Designing a helical minibinder against a bacterial globin

The binder covers a broad, mostly helical surface of a globin domain-containing protein from a Xanthomonadales bacterium, where aromatic and aliphatic side chains lie among charged and polar ones.

Target sequence: MDKTAESPALPLSVEQIAQLRTGFKLAVSDLDRFAEHFYGRLFELAPEARALFGGDLGMQRQKFAQTLSTVLAWLEQPAMVAPELRQLGARHVHYGTRPQHYAVVGEALLVTLLQALPPDQQAALRPLWQQVYGWLASQMLIGASSG

Starting binder, 94 residues: MSLYEEFEEVRREIAKDLKEYKETIDKKLRKRIIKKLEKQMDIVEELYEEAEEEGDEELKAEAIRAYIDGGLLFFFVILTMAEAEAEEEEEEEQ

Co-folded model of the target and the binder:
Amino acid sequence: MDKTAESPALPLSVEQIAQLRTGFKLAVSDLDRFAEHFYGRLFELAPEARALFGGDLGMQRQKFAQTLSTVLAWLEQPAMVAPELRQLGARHVHYGTRPQHYAVVGEALLVTLLQALPPDQQAALRPLWQQVYGWLASQMLIGASSG
Amino acid sequence: MSLYEEFEEVRREIAKDLKEYKETIDKKLRKRIIKKLEKQMDIVEELYEEAEEEGDEELKAEAIRAYIDGGLLFFFVILTMAEAEAEEEEEEEQ
């Protein structure tokens, strides 16, 4: 009965999550610029997606930034979040979501969030963002394999 | 029907359309899927606003889950369609 019942903990402290949220607020202070960088990088990694985003996606960039803000706030309670991410991952398998999709989105987000910041803050936040996103993706992929 | 039920129904429609799109690469179906992705995000936004107005913690948790689910779904469906289009183009060139 003594299984590892607890999900792997998010490897960041509350203070480190707060650093990420502060950096995120700076990165999205200009949503048009945020979206230009994010979609630019996304299209470098997945050029075939460019035609699908050819129209006006202004409303979607606001919702995406709000989604990320909500996720980061939610991560302040990581024990409550892990089961939810696993459930979301299981649901997303029905759309053909693959591990590469998480990697593409994660790289585009990482670059976009960091390049909006001064270089010293980029160096400080890169490992934190990599740990948070890596943990988030791992929880969703665990759910996808269990579903 | 509740907003959460509407969200779930639109998601099921997207899944069905996406399966057909992967087989057909039909541009009209692609456009329809993109519109449904936008619609589900509008429903999610409305659900979140409703939960905030009522102050119900269970509704708020549900809205947060839907918000994250729908936001991620948008990108994953788009990437899936783009990969299917790229595979179709490669087969035609060979």

The binder's third helix makes most of the contacts, from target Trp74 at one end to target Glu48 at the other. Its first helix lies against target Tyr95, and its second passes target Lys63. All structures and binding outcomes here come from computation, not experiment. Each round mutates the current lead, the best binder so far, and is judged against it.

Round 1 tests Ile64Trp in the third helix, and the predicted effect on binding is essentially nil. Isoleucine packs against target Thr70 and Trp74, whereas tryptophan keeps only Thr70, so extra bulk seems to buy nothing. The starting design remains the lead.

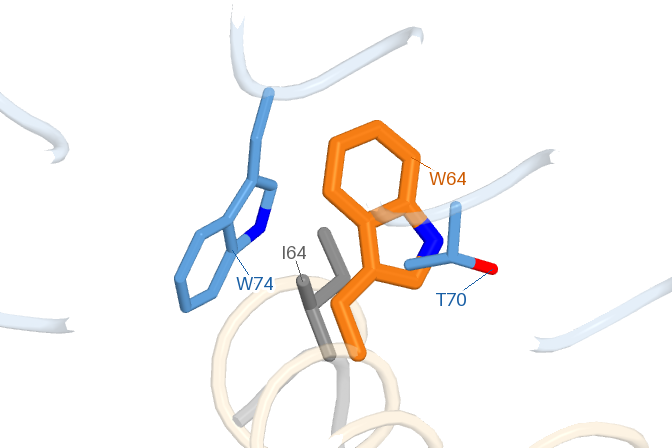
Ile64Trp beside target Thr70 and Trp74, with the old side chain gray, the new one orange and target residues blue. Dashes in these pictures mark polar contacts in a single prediction; the text counts only contacts that most of the models share.

In round 2, Glu45Lys and Leu72Asp leave the binder's predicted hold far looser, with no reliable placement on the target. Glu45, in the second helix, only grazes target Lys63 and Gln66, while Leu72, in the third, packs against target Met140. Burying a carboxylate there is probably costly, though the charge reversal near Lys63 may contribute. Both mutations are dropped.

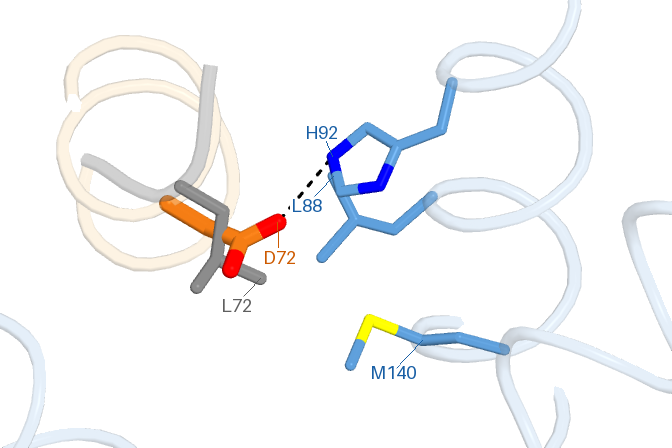
Leu72Asp with target Leu88, His92 and Met140.

With Met41Gln, Ile68Val and Leu73Asp in place in round 3, the modelled binder roughly matches the current lead. Gln41, in the second helix, loosens its contact with target Lys63. In the third helix, the shorter Val68 loses target Val71, while Asp73 still touches target Tyr95 and adds hydrogen bonds to it and His92. Gains and losses may cancel, and the lead stands.

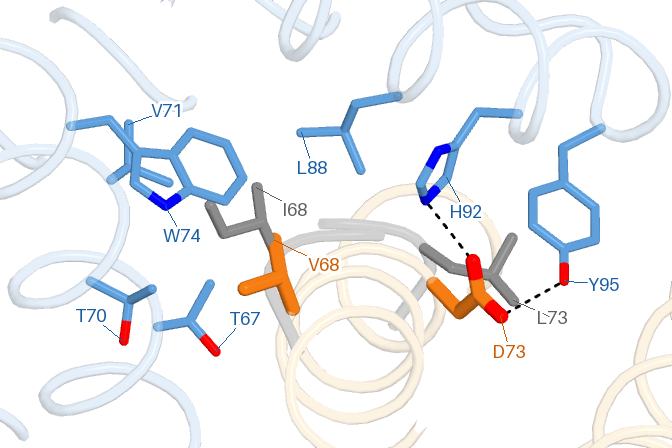
Ile68Val and Leu73Asp with target Val71, Trp74, Leu88, His92 and Tyr95.

Round 4 brings Asp69Pro: a worse binder by prediction, with no dependable docking arrangement. Asp69, in the third helix, packs against target Leu88, forms a salt bridge with Arg91 and hydrogen-bonds to His92. Proline can make neither polar interaction and tends to distort helices, either of which could explain the loss. Aspartate stays.

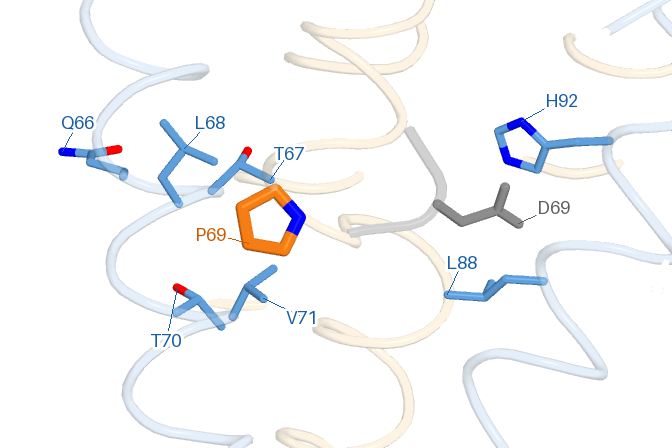
Asp69Pro, laid onto the earlier design's pose, near target Leu88 and His92.

In silico, the Glu8Asp and Leu79Gln mutations of round 5 should lower affinity, and the complex becomes uncertain. Shortening Glu8 in the first helix may strain its salt bridge with target Arg91. Glutamine at 79, in the third helix, puts a polar amide where leucine packs against target His101 and Val104. Either could be responsible, and neither is kept.

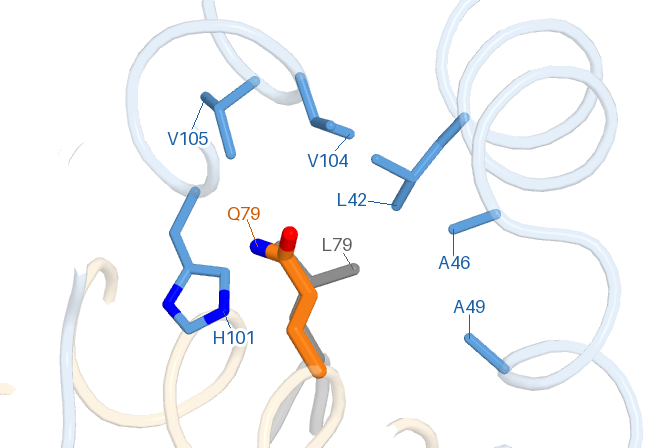
Leu79Gln with target Leu42, His101 and Val104.

Round 6 combines Phe7Tyr, Ala15Met and Asp42Pro, which probably leave the modelled binder holding less tightly. No trustworthy pose emerges. In the first helix, Phe7 has no steady target contact, and Ala15 sits against target Tyr95, where methionine may be too large. Proline at 42 removes the salt bridge partner of target Lys63 and may bend the second helix. The set is discarded.

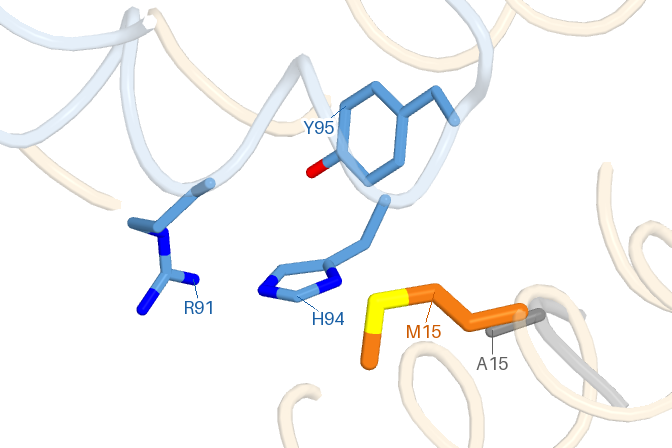
Ala15Met near target Arg91, His94 and Tyr95.

For Asp42Glu, Arg65Glu and Ala82Leu in round 7, the predicted effect is unfavorable, again without a settled pose. Glu42 keeps its charge but is longer. In the third helix, Glu65 turns a salt bridge with target Glu84 into a likely repulsion, and Leu82 may crowd target Glu48 and Ala49, where alanine fits. The causes cannot be separated, and the lead is unchanged.

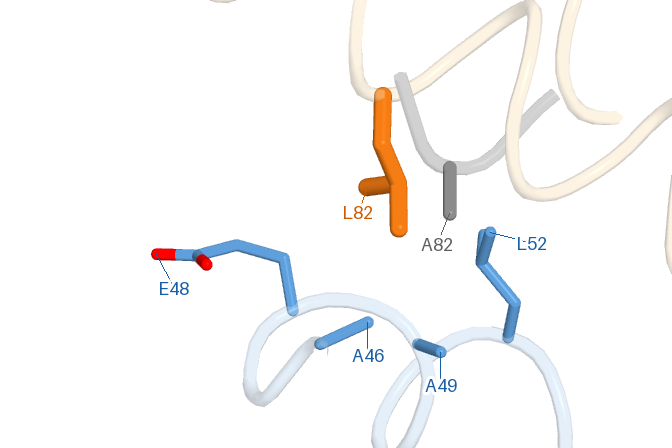
Ala82Leu beside target Glu48, Ala49 and Leu52.

In round 8, Ile64Ser makes the predicted grip far tighter. Serine only brushes target Thr70 and Trp74, but binder Tyr67 now reaches target Lys63, and binder Thr80 gains a hydrogen bond to the backbone of target Gly96. Since tryptophan brought no benefit here, a small side chain may let the whole helix seat better. This variant becomes the current lead.

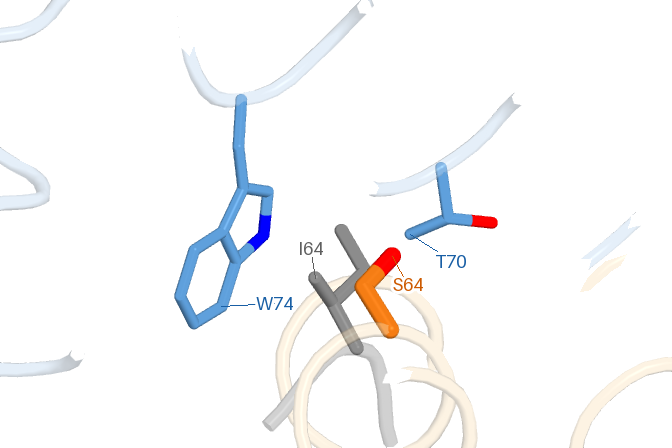
Ile64Ser beside target Thr70 and Trp74.

With Asp69Asn and Phe76Lys, the round 9 binder is predicted to fall far short of the current lead and has no convincing pose. Asparagine lacks the charge that pairs with target Arg91. Lysine replaces a third-helix ring nestled among target His92, Thr97, His101, Tyr102 and Val105, a largely uncharged pocket that probably suits it poorly. Both mutations are rejected.

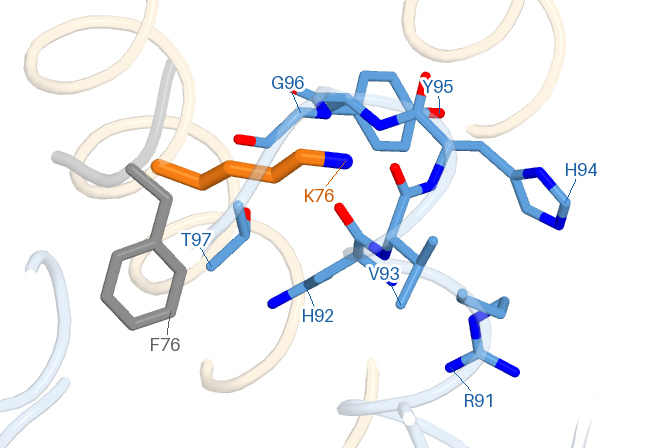
Phe76Lys, laid onto the earlier design's pose, near target His92, Tyr95 and Thr97.

Round 10 tries Phe74Tyr in the third helix: no real change in predicted binding. The ring still packs against target Phe53, now also touches Gly58 and Met59, and hydrogen-bonds to the Met59 backbone. The new bond may merely repay the cost of taking a hydroxyl out of water. The lead keeps phenylalanine.

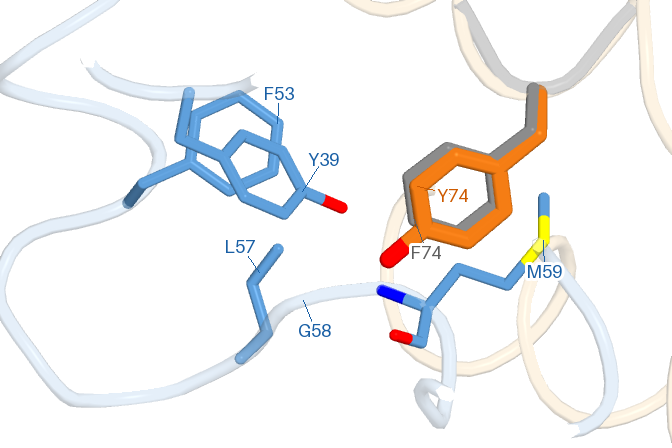
Phe74Tyr with target Phe53, Gly58 and Met59.

By calculation, Ile78Val in round 11 should reduce affinity. This third-helix position keeps its contact with target Phe53 and even adds Leu52, but binder Phe75 loses target Tyr39 and binder Phe76 loses target His92. The smaller side chain may shift how the neighboring rings sit, so isoleucine is retained.

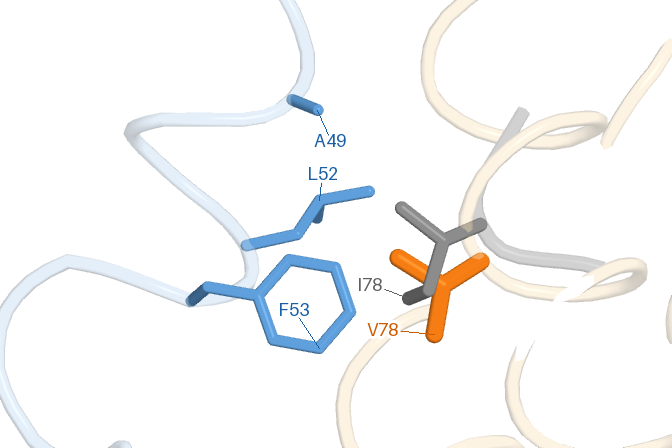
Ile78Val with target Ala49, Leu52 and Phe53.

In round 12, Thr80Ile and Ala82Gly, both in the third helix, probably tighten binding in the model. Ile80 gives up hydrogen bonds to the backbone of target Tyr95 and Gly96, and packs against Gly96 and His101. Gly82 only skims target Glu48, Ala49 and Leu52. Added nonpolar contact or relief of crowding could explain the gain, and the pair enters the current lead together.

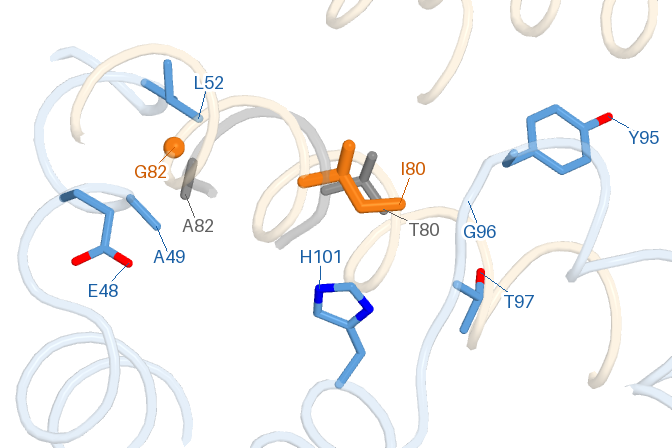
Thr80Ile and Ala82Gly with target Glu48, Ala49, Gly96 and His101.

Round 13 introduces Tyr67His in the third helix, with an unfavorable effect on computed binding. Tyrosine lies across target Lys63, Gln66 and Thr67. Histidine gains hydrogen bonds to Thr67 and Thr70 but no longer reaches Lys63, and binder Glu8 loses its salt bridge to target Arg91. The broader ring seems worth more than the new bonds, and it stays.

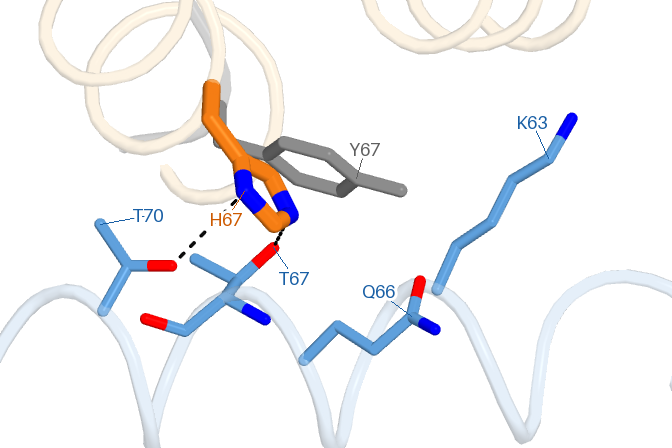
Tyr67His with target Lys63, Gln66, Thr67 and Thr70.

In round 14, Phe76Tyr loosens the predicted hold. The ring touches the same target residues as before, so local contacts do not explain the result, although binder Arg11 and Glu45 lose polar links elsewhere. The pocket may dislike polar groups, which would also fit the lysine variant. Phenylalanine remains.

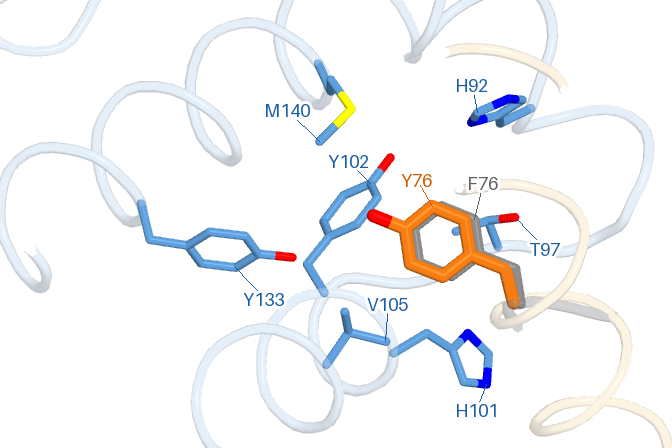
Phe76Tyr among target His92, Thr97, His101, Tyr102 and Val105.

Carrying Glu38Tyr, Asp69Glu and Leu73Arg, the round 15 binder is expected to underperform the current lead. Tyr38, in the second helix, trades target Met59 for Asp56. Glu69 keeps the salt bridge with target Arg91 but loses the hydrogen bonds to His92. Arg73 hydrogen-bonds to target Tyr95, yet brings positive charge close to Arg91. These last two changes are plausible culprits, and all three are set aside.

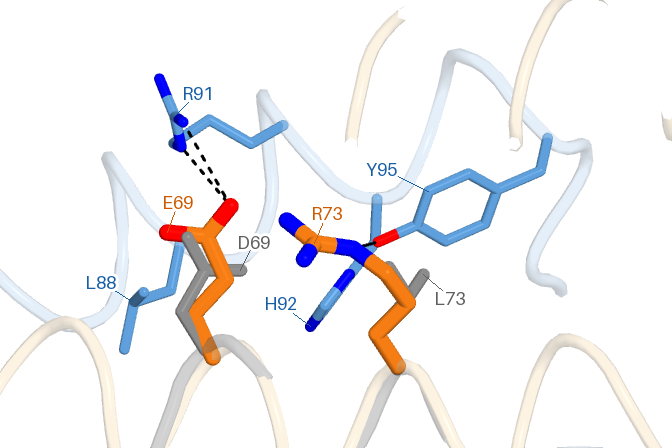
Asp69Glu and Leu73Arg with target Leu88, Arg91, His92 and Tyr95.

Round 16 makes Arg11Gly, Arg32Lys and Ala86Lys: a better binder by prediction. Gly11, in the first helix, keeps a backbone hydrogen bond to target Tyr95, while losing both a side-chain bond to it and the like charge near Arg91. Position 32, in the second helix, has no steady target contact either way. Lys86, in the third, packs against target Glu48 as alanine did, now with a complementary charge. Improved electrostatics is a reasonable inference, though no mutation is isolated. All three join the current lead.

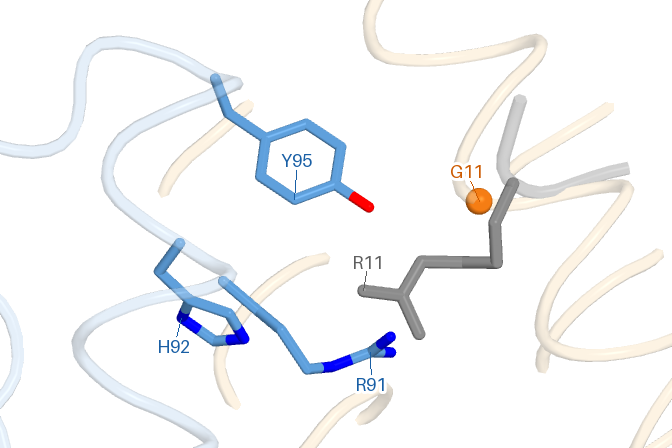
Arg11Gly near target Arg91, His92 and Tyr95.

In silico, Asp42Leu, Gly71Ala and Lys86Glu in round 17 should lower affinity sharply. Leu42 forfeits the salt bridge with target Lys63. Ala71, in the third helix, loses glycine's light touch on target Thr67. Glu86 no longer contacts target Glu48, which probably repels it. The loss may be shared among them, and none is adopted.

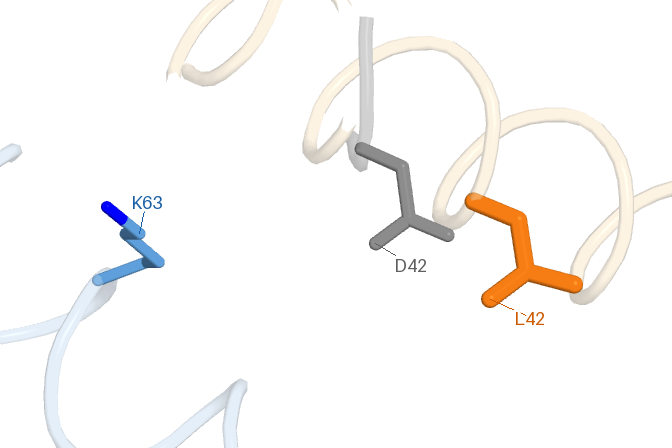
Asp42Leu near target Lys63.

In round 18, Gly70His probably weakens the modelled binding. Neither residue at this third-helix position makes steady target contact, so the cause is unclear. Binder Asp69 loses its backbone hydrogen bond to target His92, which may reflect an indirect shift. Glycine is kept.

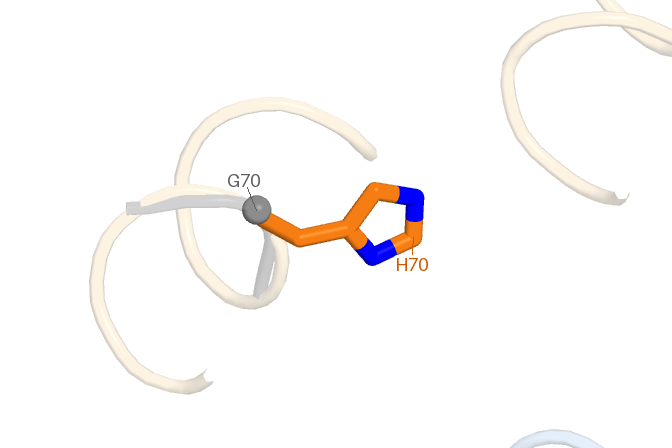
Gly70His, with no target residue close enough to be drawn.

The best design overall is the round 16 lead, carrying Arg11Gly, Arg32Lys, Ile64Ser, Thr80Ile, Ala82Gly and Ala86Lys. Its interface is confidently modelled, and it is predicted to bind far better than the starting design.

Final binder: MSLYEEFEEVGREIAKDLKEYKETIDKKLRKKIIKKLEKQMDIVEELYEEAEEEGDEELKAEASRAYIDGGLLFFFVILIMGEAEKEEEEEEEQ

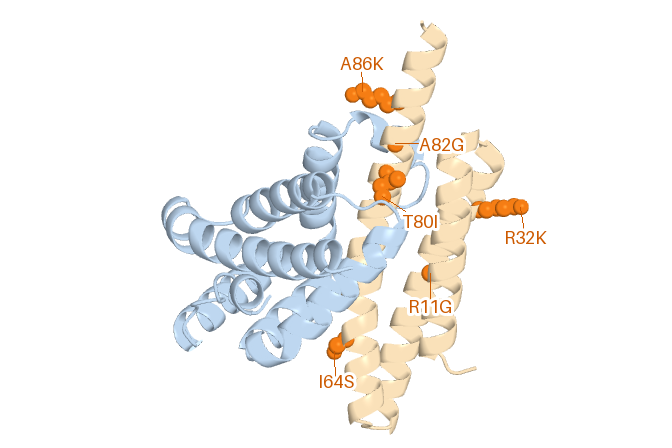
The final complex, with the target pale blue, the binder pale orange and side chains that differ from the start as orange spheres.

The predictions favor a third helix that presents nonpolar side chains at binder positions 68, 72, 75, 76, 78 and 79, although Phe75 is never varied. Single mutations support phenylalanine at 76 in the pocket by target His92 and Tyr102, isoleucine at 78 against target Phe53, tyrosine at 67 across target Lys63 and Gln66, and a small serine at 64 beside target Trp74. Position 74 accepts either phenylalanine or tyrosine. Ile80 and Gly82 are favored as a pair.

Around this core, the predictions favor matched charges: binder Asp69 facing target Arg91 and His92, Asp42 facing target Lys63, Arg65 facing target Glu84, and Lys86 near target Glu48. Much of that evidence comes from combined mutations. They disfavor positive charge near target Arg91, polar groups in the nonpolar core, proline within the contacting helices, and histidine in place of Gly70.